# Editing a nanobody against a RelE/ParE family toxin

The target is a type II toxin-antitoxin system RelE/ParE family toxin from a Xanthomonadales bacterium.

Target sequence: MKVEITESAQADLEHGADYYLGAGGLALANRFVDDFERCLGLVASHPEIGSRWVARSRRLPLRQFPYSVVYRIDPEFVLILAIAHHRRDPTDIEKGLPT

Starting nanobody, numbered sequentially along the chain: QVQLQESGGGSVQPGGSLTLSCAASGYNFSIRSYGWFRQAPGKENEGVAAINTRSGSTTYADSVKGRFTISRDNAKDTVYLRMNSLKPEDTAIYYCASILPGRTREGEYDYWGQGTQVTVSS

Predicted complex (target, then binder):
Amino acid sequence: MKVEITESAQADLEHGADYYLGAGGLALANRFVDDFERCLGLVASHPEIGSRWVARSRRLPLRQFPYSVVYRIDPEFVLILAIAHHRRDPTDIEKGLPT
Amino acid sequence: QVQLQESGGGSVQPGGSLTLSCAASGYNFSIRSYGWFRQAPGKENEGVAAINTRSGSTTYADSVKGRFTISRDNAKDTVYLRMNSLKPEDTAIYYCASILPGRTREGEYDYWGQGTQVTVSS
């Protein structure tokens, strides 16, 4: 199934990558991005792999980082809505999701 | 993992044109940025052009502005460098590199191609 990424999710990715670049250098930042790319592969192959979550979304945790991929299944594609740190308030994430 | 393969290098006369291609493989080509770099004999690596493949935003070194154009084809997972009005000073090995999302600066690139030679001889 095709995967599409919202502007908000791309911004989340860039912010997380920048954070880990400052915290642990290029190798750590790259592991974060690679873990996210692994999650994209999983939801493309197995769209229902993530747990059901707010506002008709699903979430799939990254393996090595305290973030989850928040996504919605549409008839022809999977839409990545956010890459949310586990400490982030679910209501703030829900408010940012498309209707 | 992203893997990068350059092609399209060769020899041209001054004022000539070449187009370099960089084929990327990986899950989602559009989430990373890419750049072209070059290294002439006895010189340091120089950033030439960069593109954010999702937004299409581009940057160029002053030495190539107006002559070189970076572009992308997300359907083919490919970045291009169209080089016009080539000068002997453009002679170098040209490398394609990937970088963290949202960045275009040298020193933040983590995957590099093998390089392709461009020779501009008088």

Every structure and binding outcome here comes from computation, not measurement.

## Y27→M and R103→I

What happens when the binder takes Y27→M in CDR1 and R103→I in CDR3? Predicted binding is weaker than the starting design's. Originally, Y27 rests against target G41, while R103 forms a salt bridge with target D18 and lies against L21. The mutant cannot be placed reliably. Isoleucine cannot supply that salt bridge, a plausible cost, though either edit could be responsible.

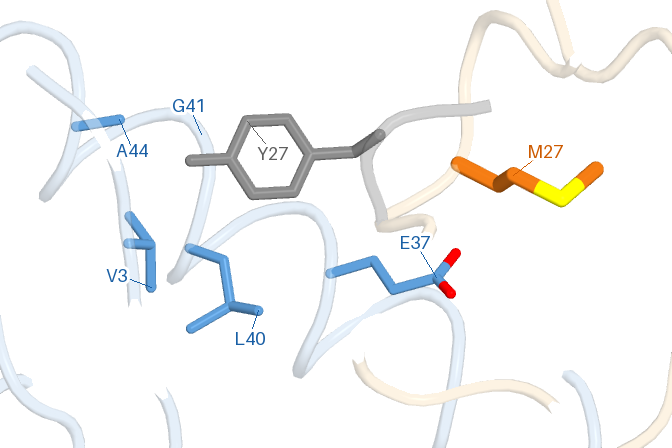
Y27→M near target E37, L40, G41 and A44, with the old side chain gray, the new one orange and target residues blue. Only one of the repeated predictions is pictured each time, with dashes for its possible hydrogen bonds; the description keeps to bonds found in a majority of the models.

## R54→Y, L100→Q and R103→F

How about R54→Y in CDR2, with L100→Q and R103→F in CDR3? Computed binding goes down, and the pose is uncertain. In the starting design, R54 hydrogen-bonds to the backbone of target I5, and L100 nestles among target L21, L26, A29 and N30. Putting polar glutamine on this largely greasy patch may hurt, as may losing R103's charge.

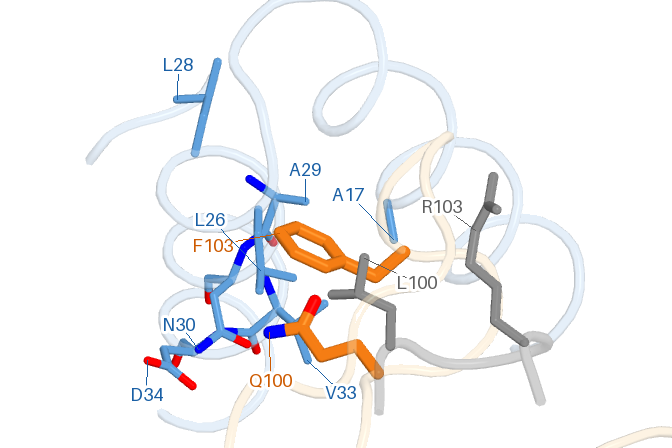
L100→Q and R103→F, overlaid on the earlier pose near target L26, A29, N30 and V33.

## N28→A, R54→Y and D110→F

Suppose R54→Y comes with N28→A in CDR1 and D110→F in CDR3? Predicted affinity is higher, and this mutant becomes the current lead. A28 settles against target E37, which N28 only grazed. Y54 keeps arginine's contacts with target I5 and Q10, adds hydrogen bonds to the backbone of T6 and E7, and leans on I5 and E7.

F110 gives up aspartate's hydrogen bond to target N30 but still touches N30 and L26, and a nonpolar ring should suit a leucine neighbor better than a charge does. Any of these edits could contribute to the gain.

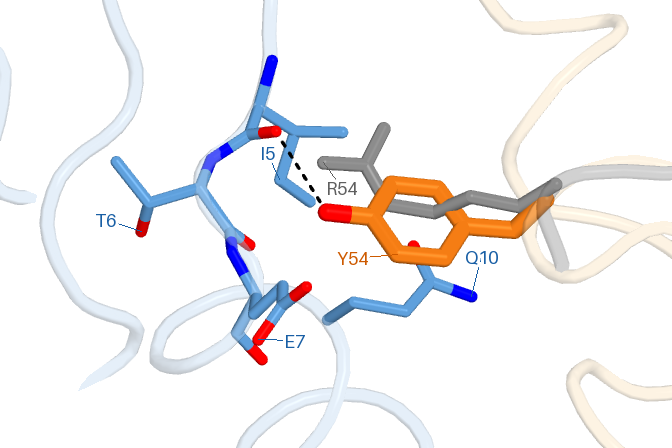
R54→Y beside target I5, T6, E7 and Q10.

## L100→S and F110→Y

What do L100→S and F110→Y do to the current lead? Predicted binding is far weaker, with no dependable pose. Both original side chains cover target L26, and L100 also reaches L21 and A29. Serine is small and polar, and tyrosine adds a hydroxyl, so the pair probably spoils a hydrophobic contact.

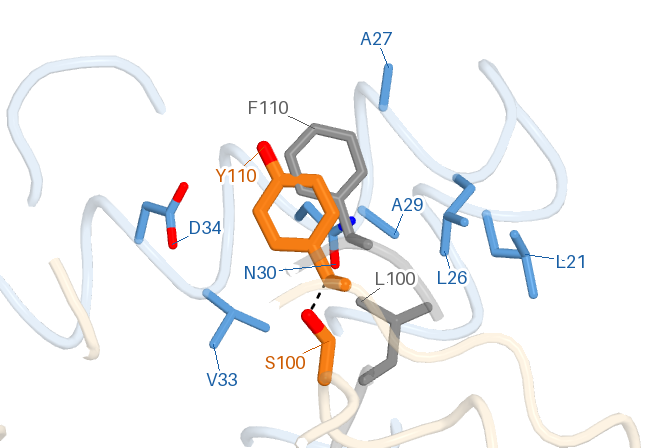
L100→S and F110→Y near target L21, L26, A29 and N30.

## G102→Y and E108→V

Where do the CDR3 edits G102→Y and E108→V take us? Computed binding drops sharply, and the model finds no convincing placement. In the current lead, G102 just brushes target E14, and E108 skims L21 and L26. Such light contacts explain little. Tyrosine may crowd the loop, or the glutamate may matter for its shape.

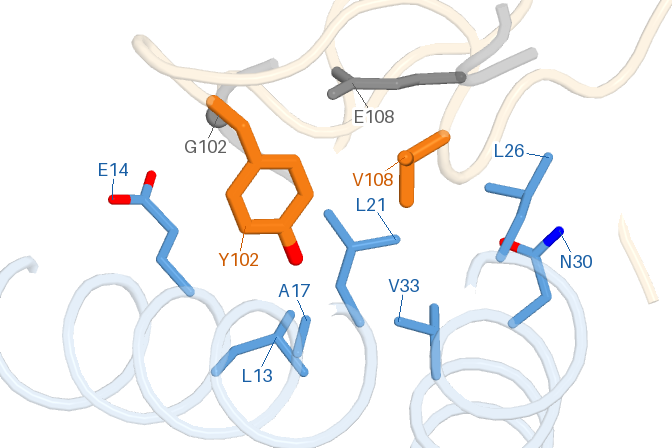
G102→Y and E108→V near target E14, L21 and L26.

## Y27→L and T53→V

How does the binder fare with Y27→L in CDR1 and T53→V in CDR2? Predicted affinity rises, so both edits enter the current lead. Y27 lay against target G41 and A44, whereas L27 only grazes E37. Position 53 makes no lasting target contact with either side chain. The contacts do not explain the gain, and neither edit can claim it alone.

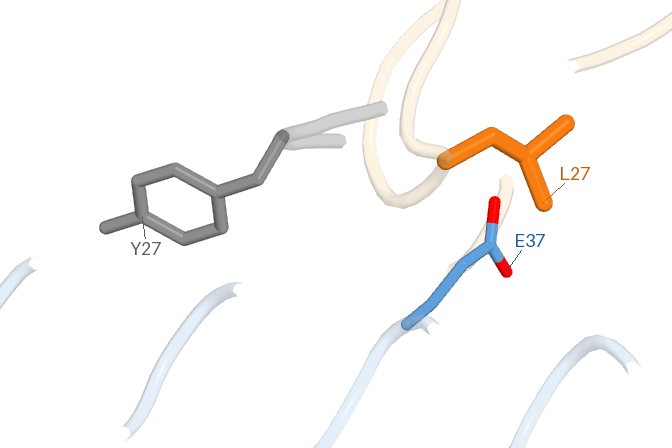
Y27→L near target E37, with the old binder overlaid on the new pose.

## E108→A

What if we make only E108→A? Predicted binding is much weaker. In the current lead, E108 lies against target L26, and with alanine the complex has no reliable pose. Shortening the side chain could remove that contact, but it also removes a negative charge.

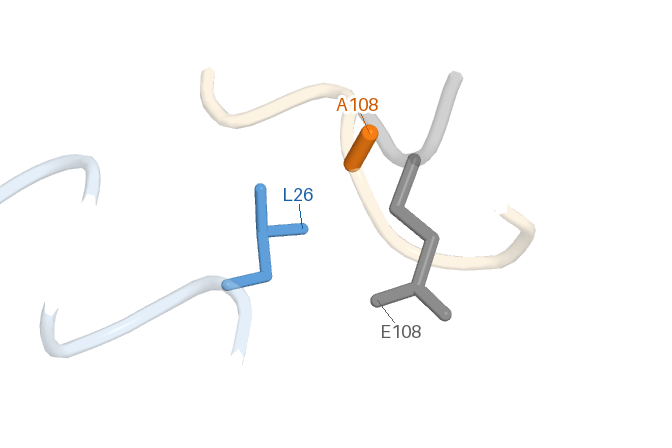
E108→A near target L26, overlaid on the earlier pose.

## E108→L

And with E108→L? Computed binding again falls steeply, leaving the pose unresolved. Leucine would seem a natural partner for target L26, so lost nonpolar contact is unlikely to be the whole explanation for alanine's result.

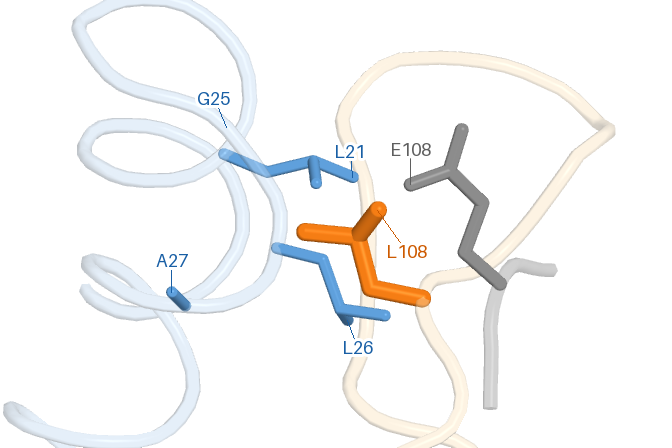
E108→L near target L21, L26 and A27, overlaid on the earlier pose.

## L27→P

What does L27→P do in CDR1? Predicted affinity is about the same, and the current lead keeps leucine. A faint touch on target E37 gives way to one on G41. Elsewhere, binder Y111 gains contact with target D34 but loses its hydrogen bond to N30. Binder Y54 loses its bond to the T6 backbone, and R103 slips off L21. The model tolerates these shifts, which suggests that not every contact is essential.

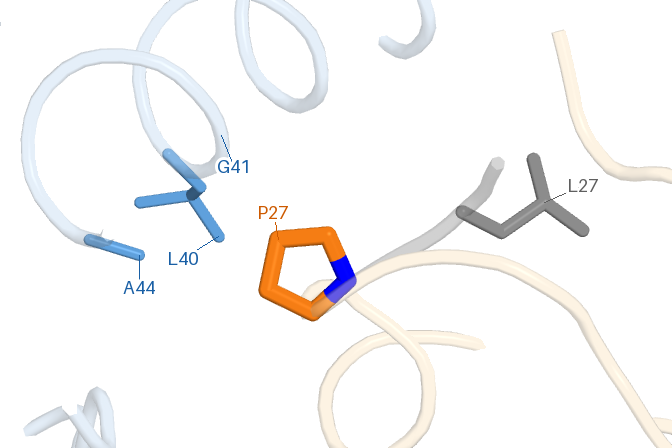
L27→P near target L40, G41 and A44, with the old binder overlaid on the new pose.

## I31→L

What follows from I31→L in CDR1? Predicted affinity is far lower. I31 fits against target I5, L13, F36 and E37, and its backbone hydrogen-bonds to Q10. L31 retains I5, L13 and F36 but loses the E37 contact and the Q10 bond. The binder's Y54 and Y111 also lose their bonds to target T6 and N30, respectively. Since the two side chains are isomers, this site appears to select for shape, favoring isoleucine's branch close to the backbone.

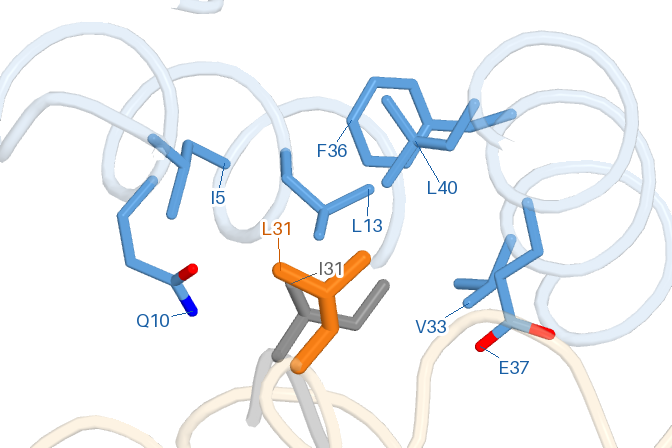
I31→L among target I5, Q10, L13, F36 and E37.

## L27→K

How does L27→K compare with the current lead? Computed binding goes down. L27 grazes target E37, but lysine forms no salt bridge there, nor any persistent target contact. The binder's hydrogen bonds to target T6 and N30 disappear, and Y111 gains contact with D34. Those shifts also accompany proline at no apparent cost, so they do not account for the decline.

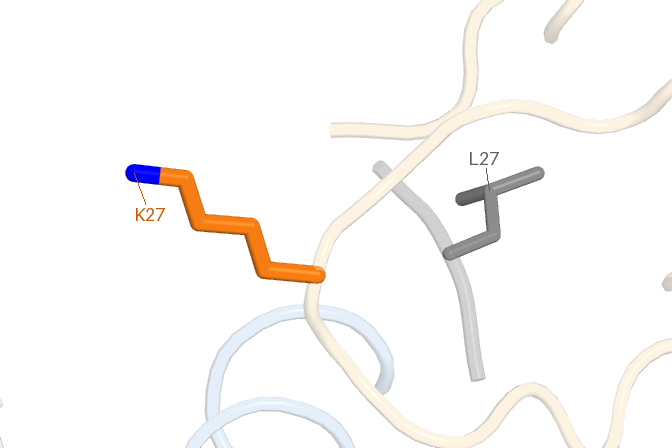
L27→K, with the old binder overlaid on the new pose and no target residue close enough to draw.

## E108→F

What does E108→F bring? Predicted binding is far weaker, and no trustworthy pose replaces the one with E108 against target L26. Small, medium and aromatic nonpolar replacements have now fared alike. Glutamate's charge or polarity probably matters, perhaps by supporting CDR3, although it shows no salt bridge to the target.

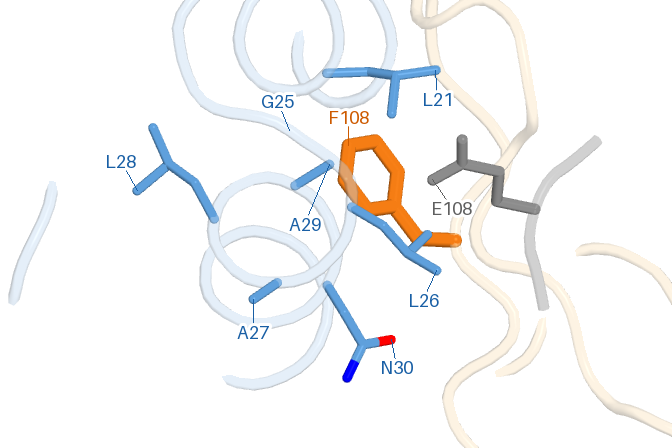
E108→F near target L21, L26, A27 and N30, overlaid on the earlier pose.

## A28→K

What should we expect from A28→K in CDR1? Computed binding falls a long way. A28 sits against target E37 and hydrogen-bonds to it through the binder's backbone, while the lysine mutant has no settled pose. Opposite charges might attract, but a long side chain may not fit this close approach.

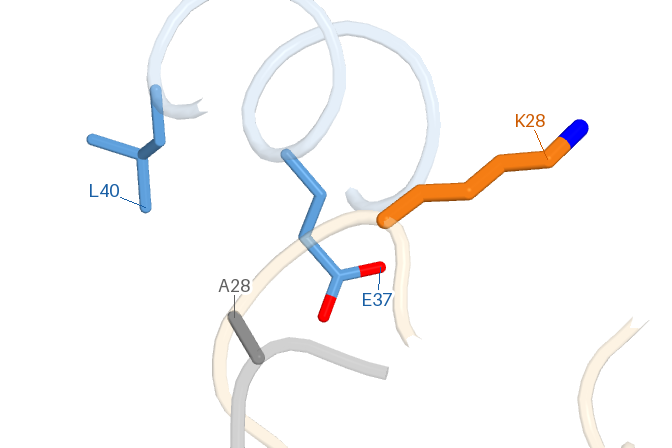
A28→K near target E37 and L40, overlaid on the earlier pose.

## I99→T

Which way does I99→T in CDR3 move things? Predicted affinity is higher, and threonine joins the current lead. Neither side chain keeps a contact with the target. A smaller, more polar residue might help position the neighboring L100 and P101, but that is conjecture.

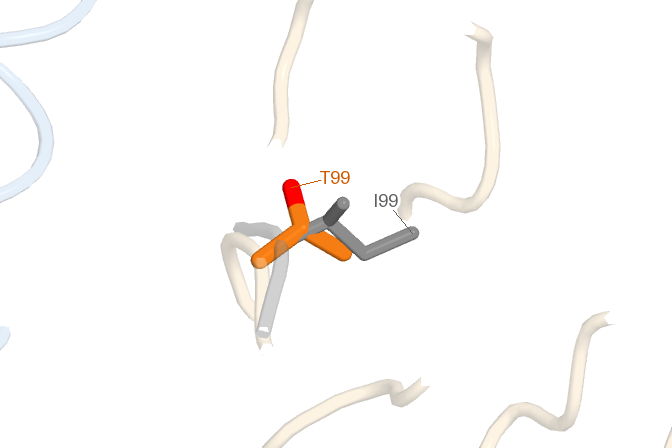
I99→T, with no target residue close enough to draw.

## G102→F

What happens with G102→F in CDR3? Computed binding goes down substantially. Phenylalanine presses against target E14, which glycine only brushed. Meanwhile, binder I31 loses its contact with target I5 and its bond to Q10, and Y54 loses its bond to T6. The ring seems to gain local contact by unsettling the wider fit, and crowding would also be consistent with the earlier mutant carrying tyrosine here.

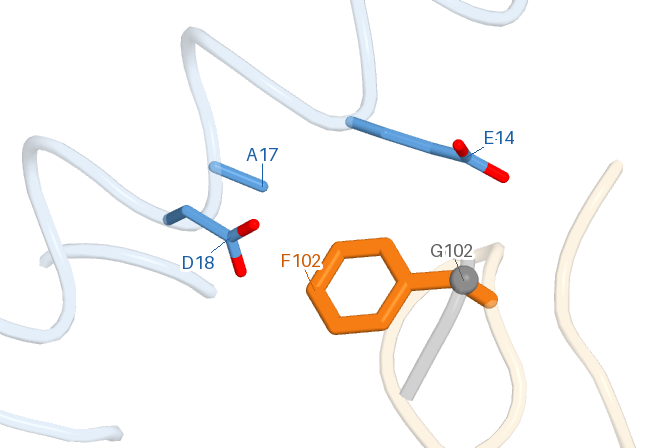
G102→F beside target E14, A17 and D18.

## P101→A

And next door, what about P101→A? Predicted affinity is much lower, with the binder's placement in doubt. P101 rests on target L13 and V33. Its ring offers nonpolar surface and restrains the backbone, and alanine probably gives up some of both.

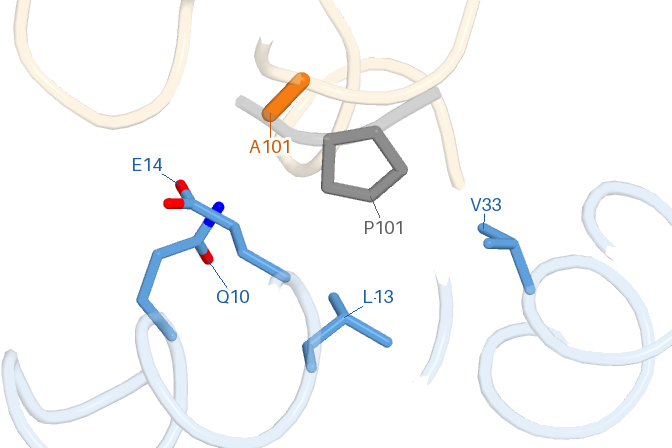
P101→A near target L13, E14 and V33, overlaid on the earlier pose.

## N52→R

What is the effect of N52→R in CDR2? Predicted binding is stronger, making this mutant the current lead. N52 skims target E14, whereas R52 has no consistent target contact. Longer-range attraction to this acidic face is possible, but no direct contact explains the gain.

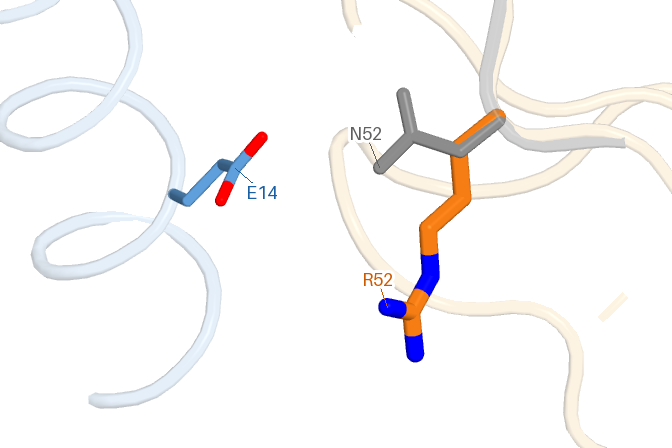
N52→R near target E14.

## What this target wants from a binder

The best design carries Y27→L, N28→A, N52→R, T53→V, R54→Y, I99→T and D110→F. Its predicted binding is far stronger than the starting design's, and its interface is modelled with confidence.

Final sequence: QVQLQESGGGSVQPGGSLTLSCAASGLAFSIRSYGWFRQAPGKENEGVAAIRVYSGSTTYADSVKGRFTISRDNAKDTVYLRMNSLKPEDTAIYYCASTLPGRTREGEYFYWGQGTQVTVSS

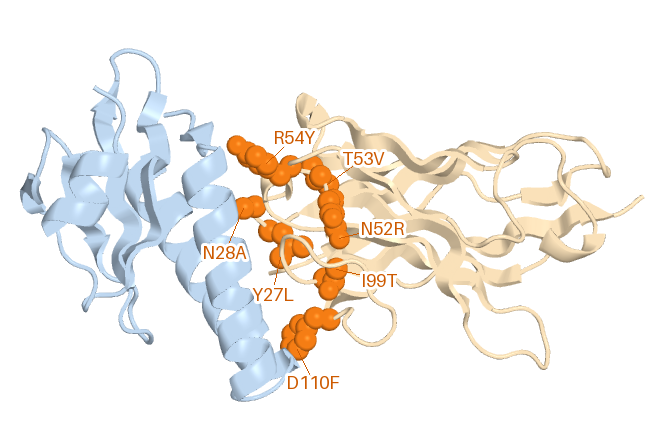
The whole final complex, with the target pale blue, the binder pale orange and side chains that differ from the start as orange spheres.

The predictions favor well-fitted nonpolar side chains on the target's helices. Binder I31 meets L13 and F36, P101 meets L13 and V33, L100 covers L21, L26 and A29, and F110 lies against L26 and A27. A small residue at binder position 28 suits the close approach to target E37.

Polar contacts complete the modelled interface. Binder R32 forms salt bridges with target D34 and E37, and Y111 hydrogen-bonds to N30 and D34, though neither binder position is varied. R103 pairs with target D18, and the aromatic, hydrogen-bonding Y54 engages the backbone from I5 to E7. Both of these positions are tested only alongside other edits. Away from steady contact, the predictions favor T99 and R52 for reasons that remain unclear.

The predictions argue against replacing binder I31 with leucine or P101 with alanine, adding bulk at G102, making E108 nonpolar, or putting lysine at 27 or 28. Combined edits also suggest avoiding a polar residue at 100 or an uncharged one at 103.